# An antibody Fv against an ArsR family transcriptional regulator

The surface that this antibody covered on its target, an ArsR family transcriptional regulator from the Terrabacteria group, centred on a short loop and the helices around it. It offered exposed backbone, nonpolar side chains and scattered charges.

Target sequence: MSSPAPFNEELWFAIAEPSRRKIIEVLLLKGEATASRLADDVPFSRQAVSKHIAVLKRAGLVKERKTGKEVRFRLSPEGLSVAAQELSRAAMLWDERLQKIKHIAETLPQEE

Starting design: VH: EVQLVESGGGLVKPGGSLKLSCTASGFTFSKYKMSWVRQTPEKRLEWVAFIVNDGSFKYYPDTVKGRFTISRDNAENTLYLQMSSLKSEDTAIYYCARIKDSAIDYWGLGTTLTVSS VL: DIQMTQSPSSLSASLGGRVTITCKASQDVDDSLAWYQHKPGKGPRLLIHYADKLQPGIPSRFSGSGSGRDYSFSISNLEPEDVATYYCLQIFEPQSFGAGTKLELK

Here is the predicted structure of the unmutated complex.
Amino acid sequence: MSSPAPFNEELWFAIAEPSRRKIIEVLLLKGEATASRLADDVPFSRQAVSKHIAVLKRAGLVKERKTGKEVRFRLSPEGLSVAAQELSRAAMLWDERLQKIKHIAETLPQEE
Amino acid sequence: EVQLVESGGGLVKPGGSLKLSCTASGFTFSKYKMSWVRQTPEKRLEWVAFIVNDGSFKYYPDTVKGRFTISRDNAENTLYLQMSSLKSEDTAIYYCARIKDSAIDYWGLGTTLTVSS
Amino acid sequence: DIQMTQSPSSLSASLGGRVTITCKASQDVDDSLAWYQHKPGKGPRLLIHYADKLQPGIPSRFSGSGSGRDYSFSISNLEPEDVATYYCLQIFEPQSFGAGTKLELK
Repeated sequence: MSSPAPFNEELWFAIAEPSRRKIIEVLLLKGEATASRLADDVPFSRQAVSKHIAVLKRAGLVKERKTGKEVRFRLSPEGLSVAAQELSRAAMLWDERLQKIKHIAETLPQEE
Repeated sequence: EVQLVESGGGLVKPGGSLKLSCTASGFTFSKYKMSWVRQTPEKRLEWVAFIVNDGSFKYYPDTVKGRFTISRDNAENTLYLQMSSLKSEDTAIYYCARIKDSAIDYWGLGTTLTVSS
Repeated sequence: DIQMTQSPSSLSASLGGRVTITCKASQDVDDSLAWYQHKPGKGPRLLIHYADKLQPGIPSRFSGSGSGRDYSFSISNLEPEDVATYYCLQIFEPQSFGAGTKLELK
């Protein structure tokens, strides 16, 4: 491969916001919940929770399940796995960059 | 009939510690999220701590994170703010605040903290 | 963090008059905005929640309006008891306050 694949922009955007990370923490600890129930555990409005949930859903980090008229949300194990893979890939690409820098430095002409 | 009564304010030297209390009455305390909000000498209002109804989650702005700890005792209907490493910019009137539908629907009368040499 | 810009910082108005105070948020707060009255020696009092919902027990001469990032608060038929400092609060995430508006009577 002549160049690495681009990072998942939706994933990085989704986890960059501290408020969305707080929602992830609540879901990790409490499991499945409605937006209304999540709002009880964070310092933001239900409107803000709903907007953040939509972003997390679009990024594949949260899944919804309908039960009658209720919509419940949970973390996606598949989405979390993708996020872990993205972080691992970033670490691997950084190591490769450091090895290239090291190689260049070690092969500079001796008069230098 | 909702009442929130703060206490524990006073004069403290920089670097010192102080614990504020707020006694709640007239409602089922354990059903409500609570907050501490301060008013600076410049008359600005700033939230400083937030705690959910069962105490399982606590939140702070960066200005006080690591120095302030909010806690609650639902059996005693009491909210606390433990403050340490106090700075002159922490000088303020501190209000106990009840949260309903994400708004503050009741405030206490406030207790004054002065941080001065 | 959501920044709240409240204008003006102070007002003088006559009894029976009308005043308007504005708050502009740095981002859309989806009507998650409240207005408070604060008098010395007392805790603030909630007047308006969700941009335009009058709190029970608050006189109808207080009103709120706006959407998105731009919100207004008005007092009509000003009375002596209205002398106070007024604050907006965005409650979208987390909480941040306007700088306040001190209202005085001429």

Every structure and effect described here was predicted by computer, and binding was never measured. HC and LC mark the antibody's heavy and light chains, each numbered sequentially rather than by an antibody convention. The target's central loop ran from V42 to S45.

## 1. HC S102N and LC S32N

HC S102, in CDR-H3, rested against target S45, while LC S32, in CDR-L1, grazed target S45 and Q47. The mutant was expected to enhance affinity and became the working design. HC N102 reached target F44 as well as S45, whereas LC N32 remained peripheral. The longer HC side chain may have fitted the loop better, but neither change was tested alone.

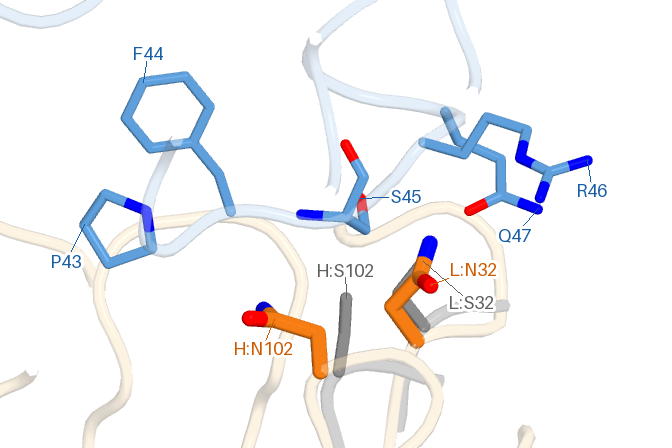
HC S102N and LC S32N near target P43 to Q47, with old side chains gray, new ones orange and target residues blue. In every panel, a dashed line is a polar contact in that particular model; the text counts only contacts that most of the models share.

## 2. HC F57A and LC N32S

HC F57, in CDR-H2, lay against target V26, L29, K30 and D41; LC N32 only brushed target S45 and Q47. These changes were expected to reduce affinity sharply and were discarded. No reliable binding arrangement emerged. Since LC S32 had been tolerated at the start, the likelier cause was losing the ring that covered a largely nonpolar helical patch.

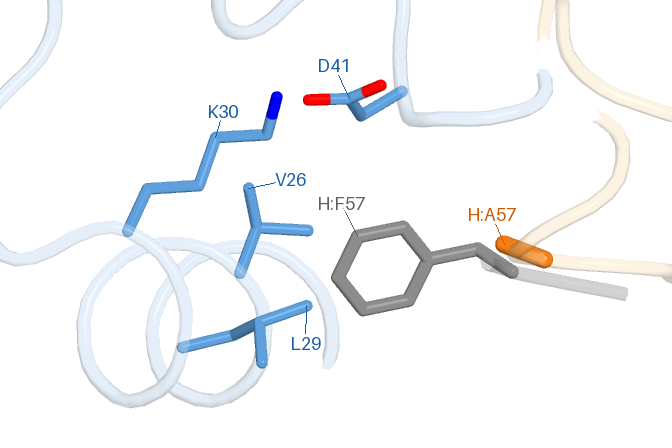
HC F57A beside target V26, L29, K30 and D41.

## 3. LC P94Y

In CDR-L3, LC P94 scarcely reached target P43. Tyrosine here was expected to enhance affinity, and it joined the working design. LC Y94 packed against target P43 and F44 and formed a backbone-to-backbone hydrogen bond with P43, although HC N102 lost its contact with target F44. Proline has no backbone NH, so the replacement plausibly helped by supplying both a hydrogen bond donor and a broad ring.

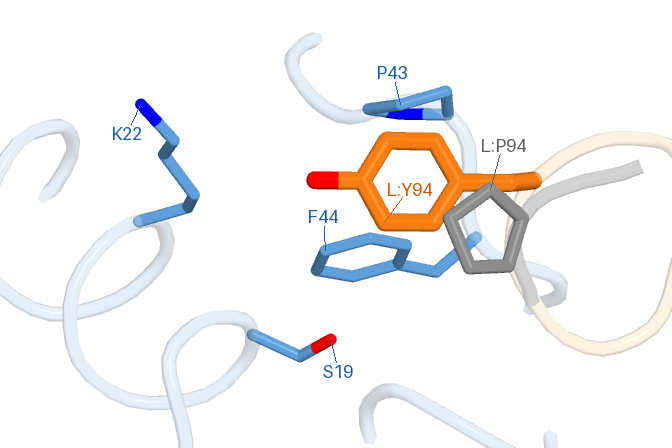
LC P94Y with target S19, K22, P43 and F44.

## 4. HC N102L and LC Y94F

HC N102 now only skimmed target S45 and Q47, while LC Y94 held target P43 and F44. Predicted affinity stayed about level, and the working design was retained. HC L102 leaned on target S45; LC F94 kept the tyrosine's contacts and added target K22. The tyrosine hydroxyl therefore seemed dispensable.

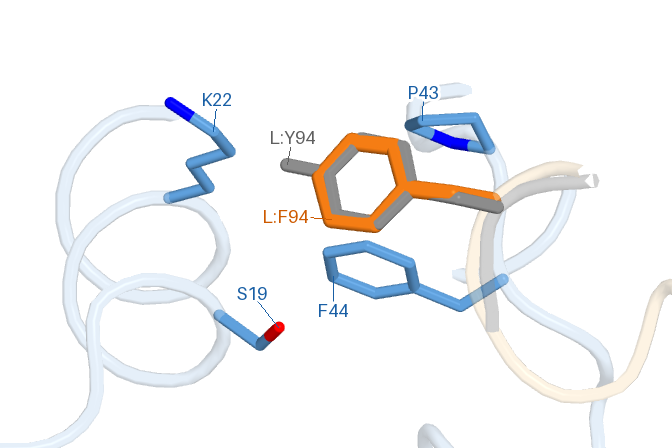
LC Y94F near target S19, K22, P43 and F44.

## 5. LC N32T and LC I91A

Both LC N32 and LC I91, the latter in CDR-L3, lightly touched target S45, and LC N32 also grazed target Q47. The mutant was expected to leave affinity much the same and was set aside. The smaller residues made the same faint contacts, suggesting that little depended on bulk here.

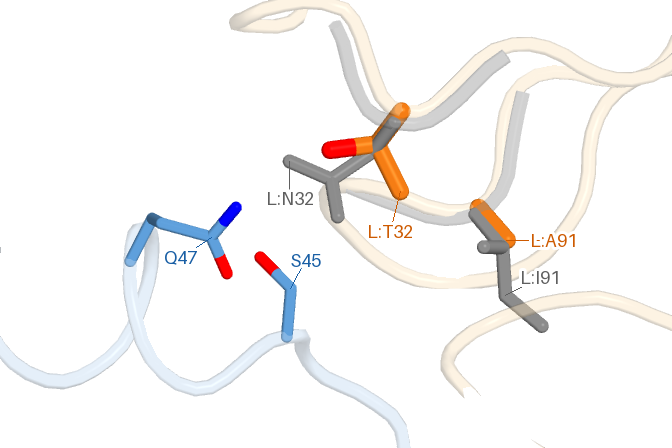
LC N32T and LC I91A beside target S45 and Q47.

## 6. LC F92L

LC F92, in CDR-L3, hydrogen bonded through its backbone to target S45 and packed against target Q47 and A48. Leucine was expected to reduce affinity, so phenylalanine stayed. LC L92 preserved the hydrogen bonds and the contact with target A48, but both it and LC D30 lost target Q47. LC D30 gained a salt bridge to target K51, and LC E93 reached target A48. These additions apparently could not replace the ring's broader coverage of the helix.

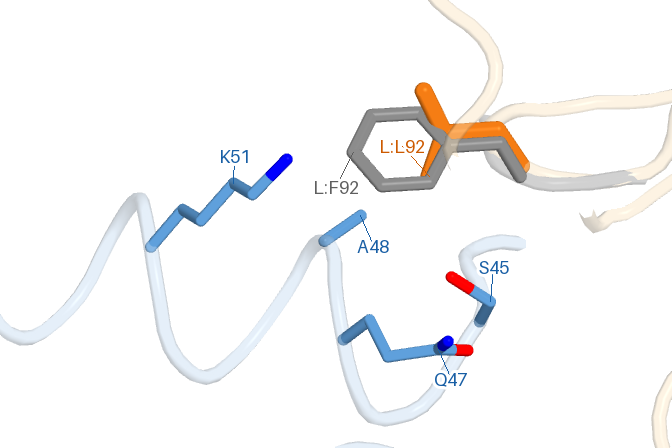
LC F92L with target S45, Q47, A48 and K51.

## 7. HC N102G and LC I91V

HC N102 sat at the edge of target S45 and Q47, and LC I91 at the edge of S45. Little difference in affinity was expected, and neither change was kept. HC G102 had no persistent contact, LC V91 still grazed target S45, and HC F50 lost target V42. These contacts seemed to contribute little.

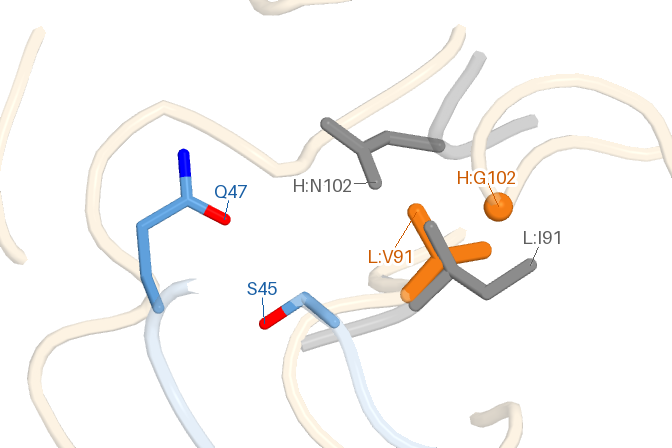
HC N102G and LC I91V near target S45 and Q47.

## 8. HC K31S and HC N102S

HC K31, in CDR-H1, made no lasting contact, and HC N102 brushed target S45 and Q47. With predicted affinity essentially unchanged, the working design stood. Neither serine engaged the target steadily, so any earlier benefit from HC N102 appeared unnecessary in this background.

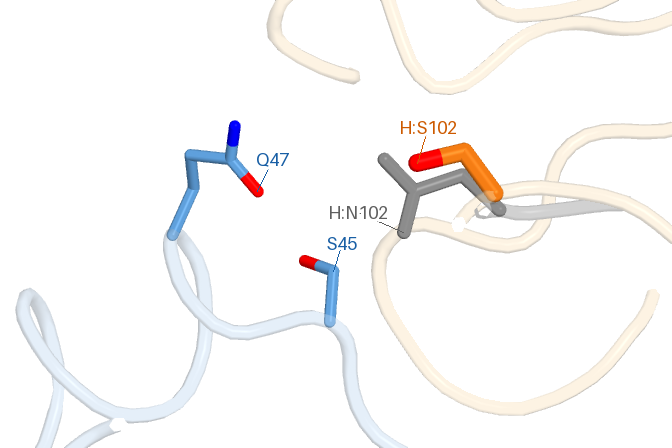
HC N102S beside target S45 and Q47.

## 9. HC F57A and LC F92V

HC F57 covered target V26, L29, K30 and D41, while LC F92 engaged target S45, Q47 and A48. The pair of changes was expected to reduce affinity greatly and was dropped. The antibody could not be placed on the target with confidence. Removing rings from both sides of the loop probably cost too much packing, although their shares could not be separated.

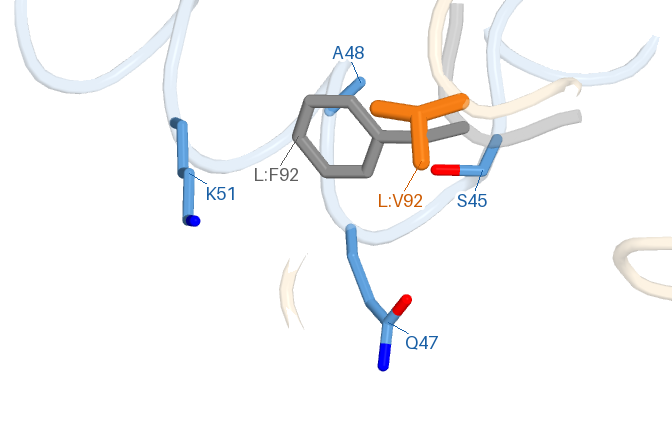
LC F92V near target S45, Q47, A48 and K51.

## 10. HC F50M

HC F50, in CDR-H2, rested on target V42 and P43. Methionine was expected to leave affinity about where it was and was not adopted. It touched only target P43, where a flexible nonpolar chain apparently served as well as a ring.

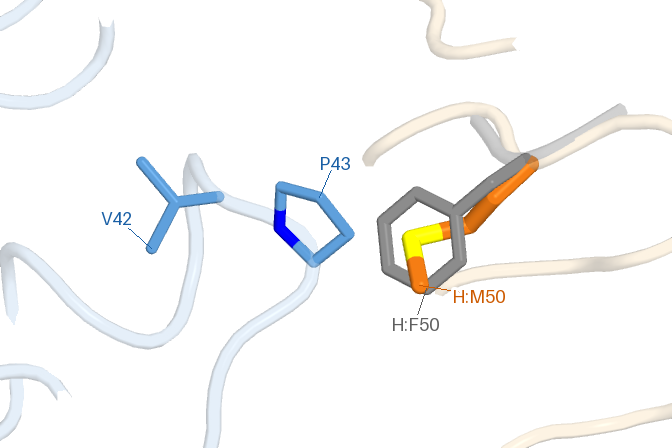
HC F50M with target V42 and P43.

## 11. HC V52S and LC Y94D

HC V52, in CDR-H2, contacted target D41, and LC Y94 lay on target P43 and F44. This mutant, expected to reduce affinity, was not carried forward. HC S52 still met target D41, but LC D94 traded its loop packing and backbone bond for a salt bridge to target K22. Among other shifts, HC Y59 lost its hydrogen bond to target D41, while HC K33 gained one to the backbone of target F44. Charge pairing may have compensated poorly for lost packing, since charged groups are costly to strip of water.

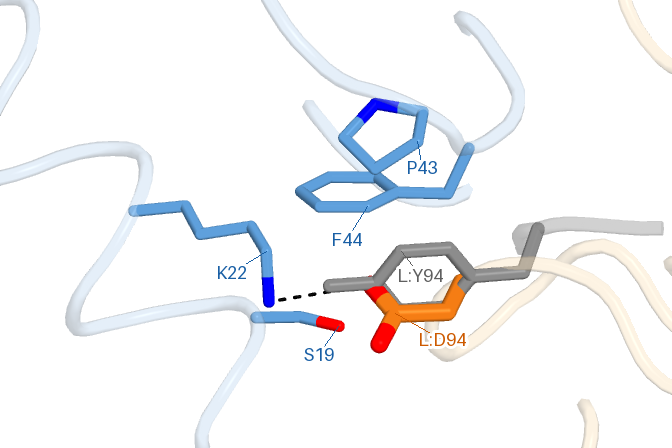
LC Y94D beside target S19, K22, P43 and F44.

## 12. HC V52A and LC Y94D

The residues replaced were again HC V52, against target D41, and LC Y94, against target P43 and F44. The changes were expected to reduce affinity, leaving the working design in place. HC A52 only grazed target D40 and D41, LC D94 paired with target K22, and HC Y59 lost the same hydrogen bond. The shared aspartate was the natural suspect, but both mutants also removed HC V52.

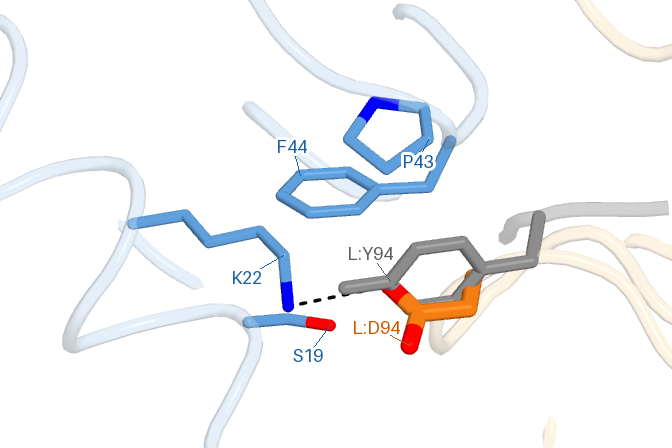
LC Y94D with target S19, K22, P43 and F44.

## 13. HC N102S and LC Y50L

HC N102 skimmed target S45 and Q47, and LC Y50, in CDR-L2, hydrogen bonded to target Q47. No appreciable shift in affinity was predicted, and the mutant was set aside. HC S102 brushed target S45, while LC L50 had no stable contact. Water may have readily replaced the lost hydrogen bond.

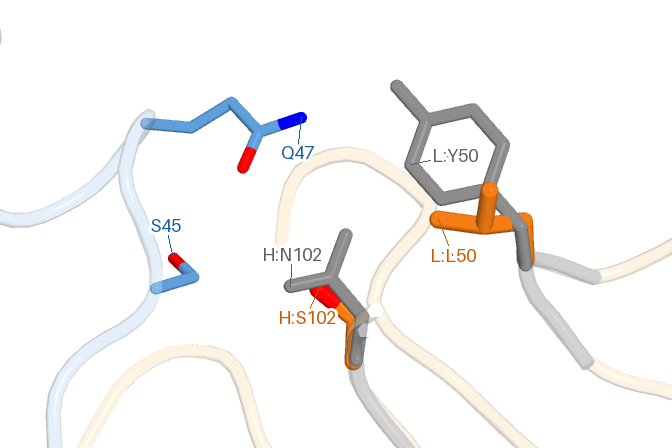
HC N102S and LC Y50L near target S45 and Q47.

## 14. HC S56T and LC Q95H

Neither HC S56, in CDR-H2, nor LC Q95, in CDR-L3, touched the target consistently. Together the changes were expected to enhance affinity, and both entered the working design. The new residues also lacked steady contacts. Elsewhere, HC N102 regained target F44, HC F50 lost target V42, and HC F57 lost target K30. These contacts did not explain the gain.

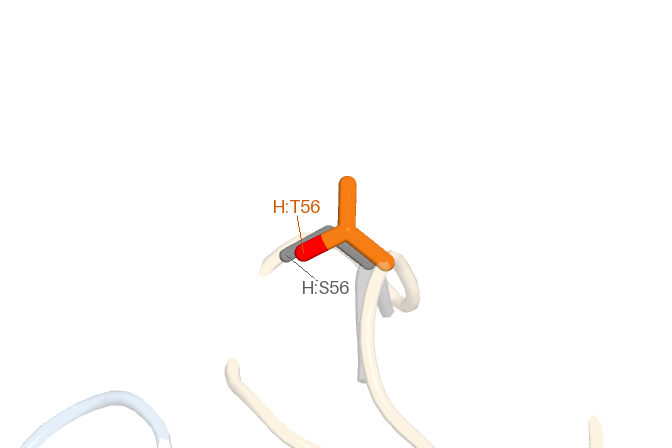
HC S56T, with no target residue close enough to be drawn.

## 15. HC Y59I and LC F92S

HC Y59, in CDR-H2, packed against target K22, D41, V42 and P43 and hydrogen bonded to the D41 backbone. LC F92 bonded to target S45 and covered target Q47, A48 and K51. The mutant was expected to reduce affinity severely and was rejected. HC I59 kept only target K22 and P43, and LC S92 only its backbone-to-backbone bond with target S45. Although HC N102 shifted onto target P43, this apparently could not offset the combined loss of aromatic packing and hydrogen bonding.

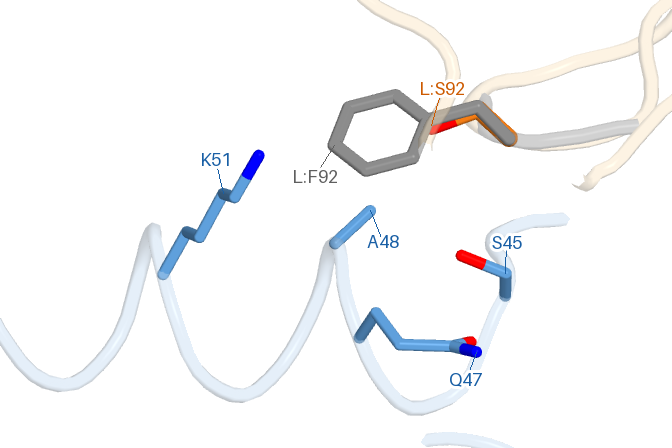
LC F92S beside target S45, Q47, A48 and K51.

## The resulting design

The best design overall was mutant 14, carrying HC S56T and S102N with LC S32N, P94Y and Q95H. Together these were expected to enhance affinity greatly over the start, and the interface was predicted with confidence.

Final design: VH: EVQLVESGGGLVKPGGSLKLSCTASGFTFSKYKMSWVRQTPEKRLEWVAFIVNDGTFKYYPDTVKGRFTISRDNAENTLYLQMSSLKSEDTAIYYCARIKDNAIDYWGLGTTLTVSS VL: DIQMTQSPSSLSASLGGRVTITCKASQDVDDNLAWYQHKPGKGPRLLIHYADKLQPGIPSRFSGSGSGRDYSFSISNLEPEDVATYYCLQIFEYHSFGAGTKLELK

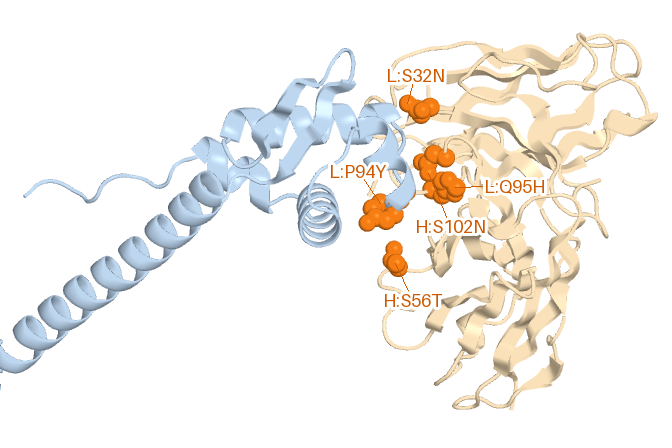
The whole final complex, with the target pale blue, the binder pale orange and side chains that differ from the start as orange spheres.

## What this target wanted from a binder

The predictions favored aromatic packing on and around the target's V42 to S45 loop, together with hydrogen bonds to its backbone. Single changes supported phenylalanine over leucine at LC 92, against target Q47 and A48, and tyrosine over proline at LC 94, against target P43 and F44, where phenylalanine also appeared suitable. Paired changes pointed to keeping HC F57 on target V26 and L29, and HC Y59 at target D41 to P43. HC K33 and LC E93 supplied further hydrogen bonds but were never varied.

HC 31, 50 and 102 and LC 32, 50 and 91 tolerated substitution. The predictions argued against replacing the rings at HC 57, HC 59 and LC 92 with smaller side chains, and against aspartate at LC 94 alongside a smaller residue at HC 52, even though it gained a salt bridge.